Scientist: The target is an Hpt domain-containing protein from a Caldilineaceae bacterium: MSKEDSDSMDKVSTDLVDAPVIDRETVDMLREMDMIADDGNLLLELVDDFLSHSAQLIEEIILYLTKQNLPELASKAHSLKGASLNIGALALFTVCDEIEVTARRHQRIDTEIQLPLLNHAYTRTTETLIEIRKRAQQGEDIDDLLG

The starting minibinder is: KKSRAEEYLELLYEVKIKYLNEEEYEELEYFKGKGDNDYSFLMMDLTPEIREDLRELAEKKYGK

Computed backbone of the complex, before any changes:
């Protein structure tokens, strides 16, 4: 257990590590759509689409954030923001939205603050989505992964 | 060759446009016009009313 768990010196980092990053209402609706169609693919397809699509987006966002290439940063942050909302990744959505708004205002983004937040939100999102996929494929309950 | 995800996002679009004000609708059409095929620009709070609309539309499409 790292010092980040319950005794963190930085309560923001601890909260992000311990809190669910996937919205319950979004996933519940996706599961309902699966039940209505009598086809259990929607949730899994959206998870796979996000994991595949976001991998390049996150690398580009990190690059443009580091270089302060604001026009490209705003474009890529917007794309990841939208993809995040579609799967209920609200923590990642929030970080991407802040990056996009700041970049569109042609303001320097504090990389030392935003990069750790982005990486943390993305890592928790992908880890949670991978576990959701695994449990859903095995018919297991995912309720404790949702927030 | 339309995936389940694409079908869902089309339903979401159909419902979402009912609840947008003029500015929100123009923003949606702007990003849609830029050729974003995965509809990641469809940002929507899933209120109880929107969820019921989605449920009803899906039941019409798949339930019969």
């Amino acid at each position: 257990m790292s010092k980040e768990d319950s005794d963190s010196m930085d309560k923001v980092s601890t909260d992000l590590v311990d809190a669910p990053v996937i919205d319950r209402e979004t996933v519940d609706m996706l599961r309902e759509m699966d039940m209505i169609a009598d086809d259990g693919n929607l949730l899994l397809e959206l998870v796979d689409d996000f994991l595949s699509h976001s991998a390049q987006l996150i690398e580009e966002i990190i690059l443009y954030l580091t270089k302060q290439n604001l026009p490209e940063l705003a474009s890529k942050a917007h794309s990841l923001k939208g993809a995040s909302l579609n799967i209920g990744a609200l923590a990642l959505f929030t970080v991407c939205d802040e990056i996009e708004v700041t970049a569109r205002r042609h303001q320097r983004i504090d990389t030392e603050i935003q990069l750790p937040l982005l990486n943390h939100a993305y890592t928790r999102t992908t880890e949670t989505l991978i576990e959701i996929r695994k449990r859903a494929q095995q018919g297991e309950d995912i309720d404790d992964l949702l927030g | 060759k339309k995936s389940r995800a694409e079908e869902y996002l089309e339903l979401l679009y159909e419902v979402k446009i009912k609840y947008l004000n003029e500015e929100e609708y123009e923003e949606l059409e702007y990003f849609k016009g830029k050729g974003d095929n995965d509809y990641s620009f469809l940002m929507m709070d899933l209120t109880p009313e929107i969820r019921e609309d989605l449920r009803e539309l899906a039941e019409k499409k798949y339930g019969k």

Colleague: All the structures and binding effects here come from computation rather than measurement.

Scientist: Is the binder's A58L+Y62R variant a weaker or stronger partner for the target?

Colleague: Weaker, the predictions suggest, so the starting design remains the incumbent. In binder helix 4, A58 rests against target M33 and I36, while leucine keeps only M33. Binder Y62 meets target A37, whereas arginine finds no steady partner. Lost nonpolar contact may be the cost, though neither mutation can be blamed alone.

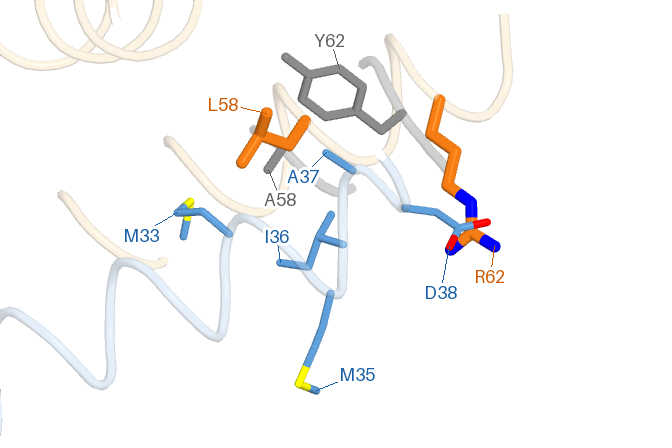
A58L+Y62R near target M33, I36 and A37, with old side chains gray, new ones orange and target residues blue. In every panel, a dashed line is a polar contact in that particular model; the text goes by what most predictions agree on, which may be fewer bonds.

Scientist: Is the interaction likely to be reinforced by S3T?

Colleague: No, it is predicted to be left as is, and the incumbent stays. This binder loop residue only grazes target E45 either way. Threonine keeps the hydroxyl, and its extra methyl seems to find no use.

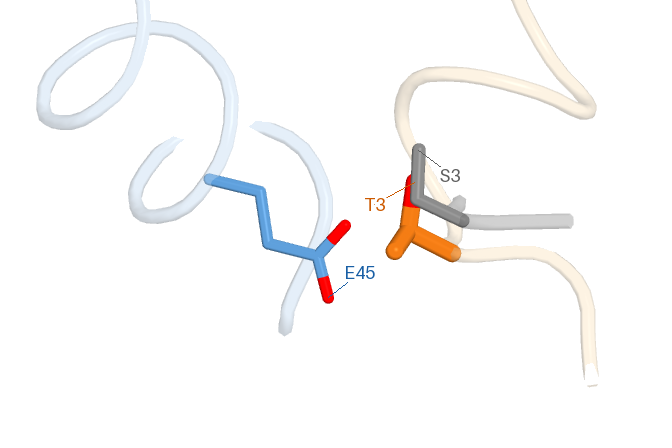
S3T beside target E45.

Scientist: Would S40R outcompete the incumbent for the target?

Colleague: Plausibly not; they are modelled as evenly matched, so serine stays. In binder helix 3, S40 sits against target G82, while arginine makes no lasting contact. Elsewhere, binder R4 gains a hydrogen bond to the backbone of target M33 but loses its packing with target E45, and binder R55 leaves target I36. These changes may offset one another.

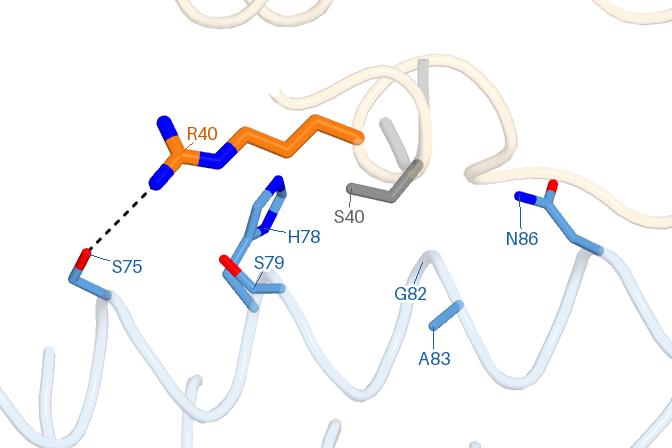
S40R with target H78, S79, G82 and N86.

Scientist: Does F31H+E59Q make a weaker or stronger partner?

Colleague: Apparently neither, as computed, and the pair is dropped. In binder helix 2, histidine gives up the contact F31 has with target H78. In helix 4, glutamine lies against target I36 just as glutamate does, suggesting that this contact needs no charge. Binder Y8 also loses target L46.

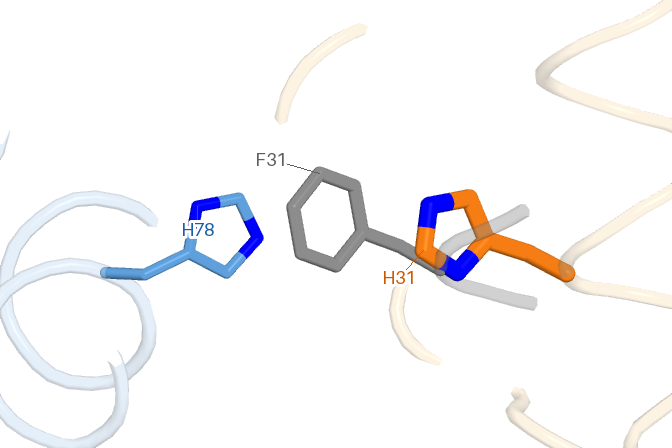
F31H near target H78.

Scientist: Is L42A+A58F likely to reinforce the interaction?

Colleague: No, binding is expected to stay about the same, so neither is kept. In binder helix 3, L42 skims target N86, while alanine settles against G82. Phenylalanine at binder 58 retains target M33 and I36, so there seems to be room for a ring. Among other shifts, binder E27 gains a salt bridge to target R104, while binder R4 loses its bridge to target D34.

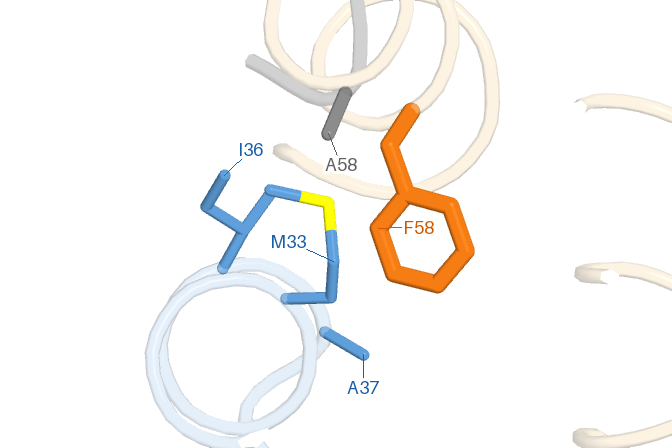
A58F with target M33, I36 and A37.

Scientist: Would L9F beat the incumbent to the target?

Colleague: Yes, the predictions say it plausibly would, and it becomes the incumbent. In binder helix 1, leucine hardly reaches target N86, but phenylalanine presses against both L46 and N86. The larger ring probably fills space that leucine leaves open. Binder Y62 also gains target I36, although binder Y8 loses target L46, and binder R4 loses its salt bridge to target D34 and its packing with E45.

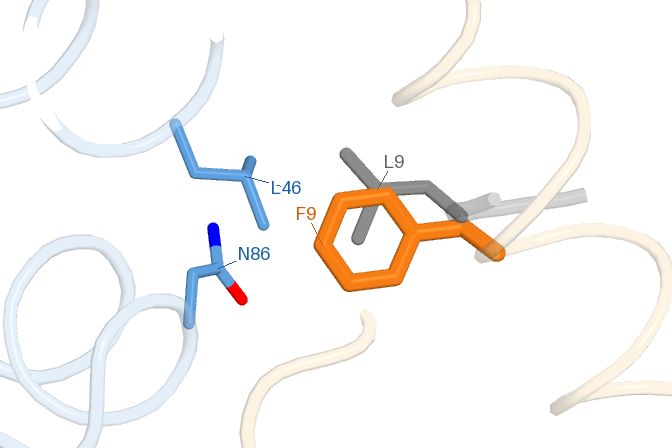
L9F with target L46 and N86.

Scientist: With F9 in place, is F41Q a weaker or stronger partner?

Colleague: Neither, by prediction, so F41 stays. This residue in binder helix 3 exchanges a faint touch on target L85 for contact with target F93, with no evident net benefit.

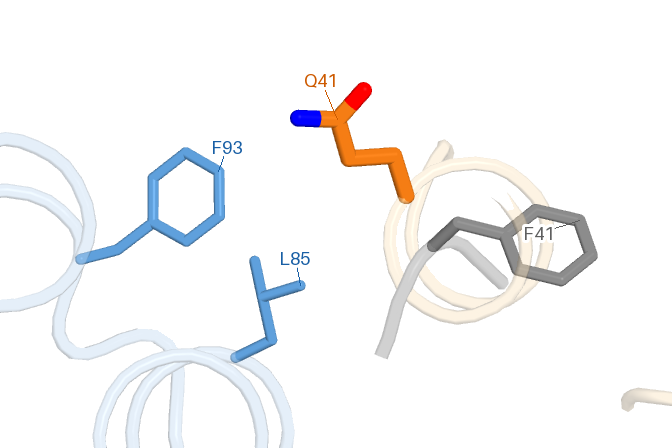
F41Q near target L85 and F93.

Scientist: Should we expect A58D to reinforce the interaction?

Colleague: No, it is expected to undermine it, and alanine stays. Aspartate still meets target M33 and I36, but a carboxylate beside these greasy side chains probably sheds water with little compensation. Binder L54 also loses target M29, and binder R4 loses a salt bridge to target D39.

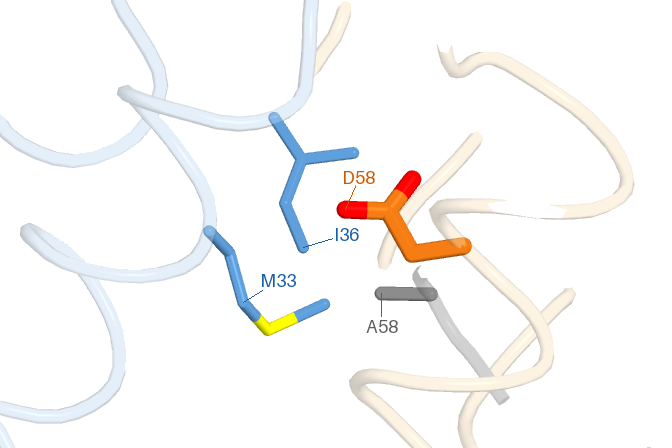
A58D beside target M33 and I36.

Scientist: Would Y8F+F41R outcompete the incumbent?

Colleague: Yes, as modelled it plausibly would, and both mutations join F9 in the new incumbent. In binder helix 1, Y8 nestles among target L30, M33 and L42; phenylalanine keeps these and adds M29. Arginine at binder 41 loses the marginal touch on target L85 and has no steady partner, while binder M43 gains target M29. Removing a hydroxyl from an oily patch is an appealing explanation, but Y8F is not tested alone.

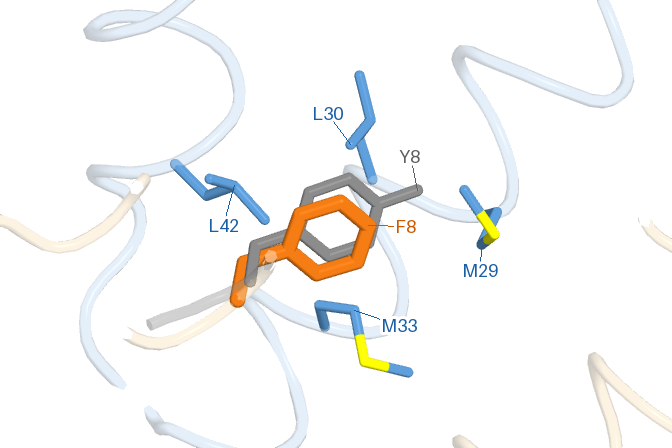
Y8F among target M29, L30, M33 and L42.

Scientist: Is S3G+F8W a weaker or stronger partner?

Colleague: Weaker, it appears from the predictions, so the incumbent holds. Glycine brushes target E45 as serine does, and tryptophan meets the same target residues as F8. However, binder M43 loses target M29, L85 and N86. The bulkier ring may disturb nearby packing, or glycine may loosen the binder's opening loop; the pair cannot distinguish these.

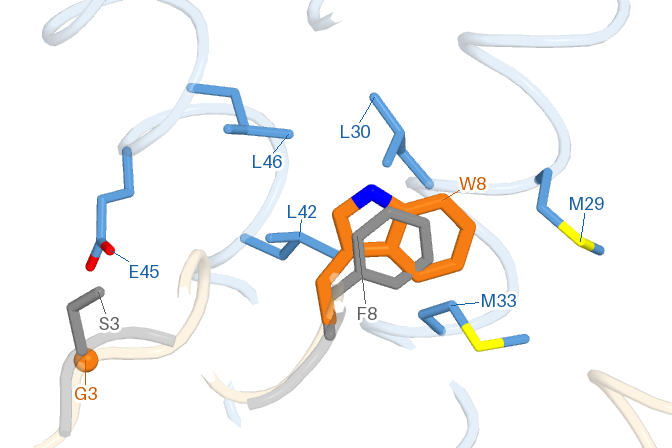
S3G+F8W with target M29, L30, M33, L42 and E45.

Scientist: Is the interaction likely to be reinforced by M44I+Y62F?

Colleague: No, it is predicted to be severely undermined, and both are rejected. Position 44 in binder helix 3 only skims target L85 with either residue. At binder 62, phenylalanine keeps target A37 but loses I36. Isoleucine suits a helix less well than methionine, which might contribute, but the contacts don't explain so large a drop.

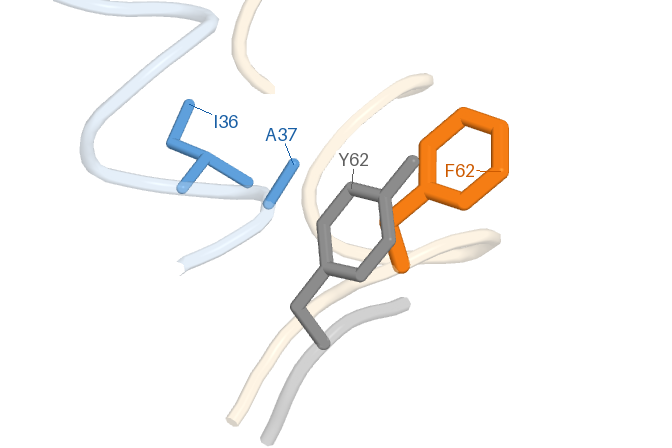
Y62F beside target I36 and A37.

Scientist: Would L46I win the target from the incumbent?

Colleague: Yes, it is predicted to, and I46 is carried forward. This binder loop residue lies against target M29 before and after, and binder R4 loses contact with target N41, so the contacts offer no clear reason. Isoleucine branches closer to the backbone and might steady the loop or fit the methionine more closely.

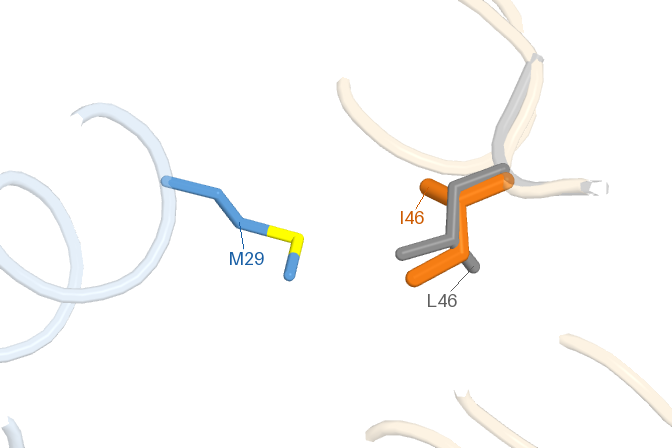
L46I next to target M29.

Scientist: Does F31Y+R41Q give a weaker or stronger partner?

Colleague: Apparently neither, in the computed comparison, and the incumbent is unchanged. Binder F31 and R41 have no stable target contacts, whereas both replacements reach target H78. Meanwhile, binder F9 gains target L46 and binder F8 loses target M29. New contacts need not add up to tighter predicted binding.

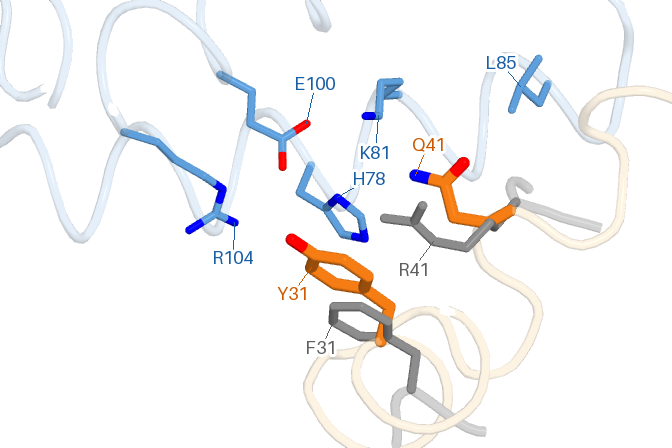
F31Y+R41Q near target H78, K81 and L85, with the old binder laid onto the new pose.

Scientist: Is D45P likely to strengthen the interaction?

Colleague: No, it is expected to weaken it greatly, so D45 stays. This binder loop aspartate has no steady target contact, and proline only just reaches target L85, yet the binder shifts on the target. Binder S3 loses its hydrogen bond to target E45, and binder M43 trades target M29 and L85 for H78. Proline restricts the backbone and may force the loop into a less suitable shape.

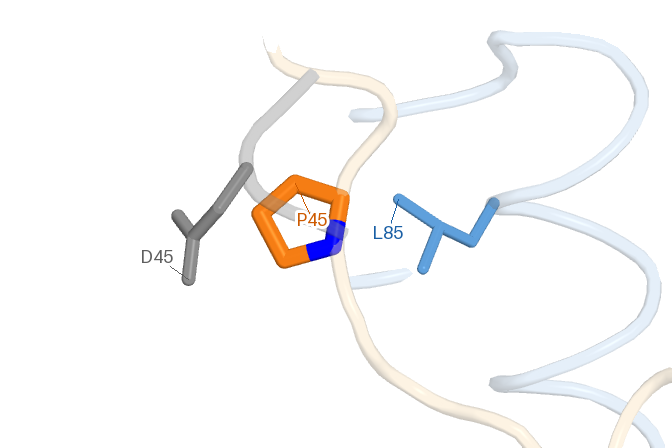
D45P near target L85.

Scientist: Would R4V+I46T outcompete the incumbent?

Colleague: No, it is predicted to lose by a wide margin and is discarded. In binder helix 1, R4 touches target L42 and makes a backbone hydrogen bond to E45. Valine contacts target I36, A37, L42 and E45, but that bond is gone. The smaller, more polar threonine scarcely reaches target M29, and binder helix 4 loses contacts with target E32 and I36. Either mutation could be responsible.

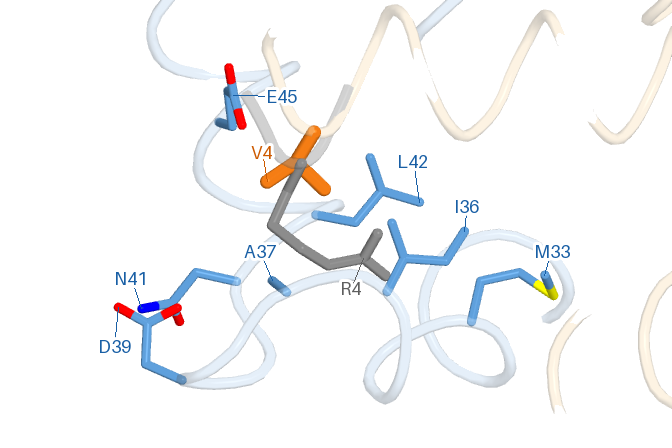
R4V with target I36, A37, L42 and E45.

Scientist: Is F31Y+N37P a weaker or stronger partner?

Colleague: Stronger, the predictions indicate, making it the incumbent. Binder 31 has no steady target contact with either ring. In binder helix 3, N37 grazes target H78, while proline sits against H78 and S79. Hydrogen bonds form from binder D36 to target H78 and from binder S40 to target N86, though binder M43 loses contacts. Proline often suits the start of a helix and may organize this stretch, but its effect is not isolated from F31Y.

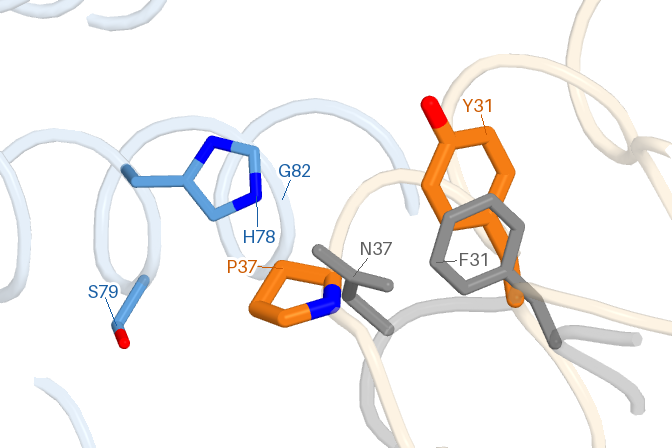
F31Y+N37P with target H78, S79 and G82.

Scientist: Is the interaction likely to be reinforced by R4E?

Colleague: No, modelled binding is about the same, and R4 stays. Glutamate forfeits arginine's salt bridge to target D39 and sits near the like charge of target D34. However, it keeps the backbone hydrogen bond to target E45 and adds hydrogen bonds to the backbone of target N41 and L42, which may compensate.

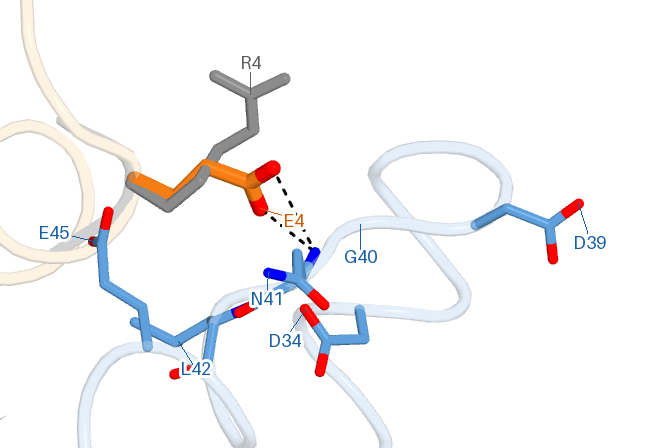
R4E with target D34, D39, N41, L42 and E45.

Scientist: Which design is best overall?

Colleague: The one carrying Y8F+L9F+F31Y+N37P+F41R+L46I, which is predicted to bind far better than the start and has a confidently modelled interface. Its sequence is: KKSRAEEFFELLYEVKIKYLNEEEYEELEYYKGKGDPDYSRLMMDITPEIREDLRELAEKKYGK

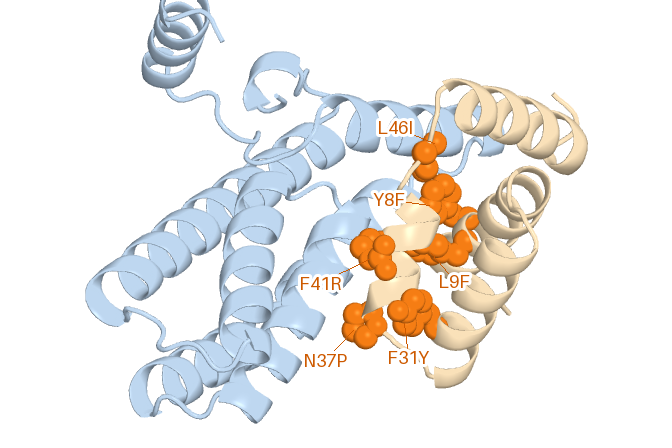
The whole final complex, with the target pale blue, the binder pale orange and side chains that differ from the start as orange spheres.

Scientist: What does this target want from a binder?

Colleague: The predictions favor nonpolar cover for target M29, L30, M33, I36 and L42, supplied by binder F8, I46, L54 and A58. Phenylalanine at binder 9 and isoleucine at 46 each help on their own, although F9 is not among the final design's steady contacts. Phenylalanine also looks preferable at binder 8, on evidence from paired mutations.

Around that patch, the favored design has hydrogen bonds from binder S3 and the backbone at 4 and 5 to target E45. Salt bridges join binder R4 to target D39 and binder R51 to target E32, though the positive charge at 4 appears dispensable. Binder Y62 covers target I36 and A37. On another target helix, H78, S79, G82 and N86 are met by the binder's rigid P37 and its small hydrogen-bonding neighbors, D36 and S40.

The predictions argue against aspartate at binder 58 and, strongly, against proline at binder 45. They also disfavor the paired variants that replace Y62 or bring in tryptophan at 8 or threonine at 46, although the accompanying mutation may bear some or all of the blame in each case.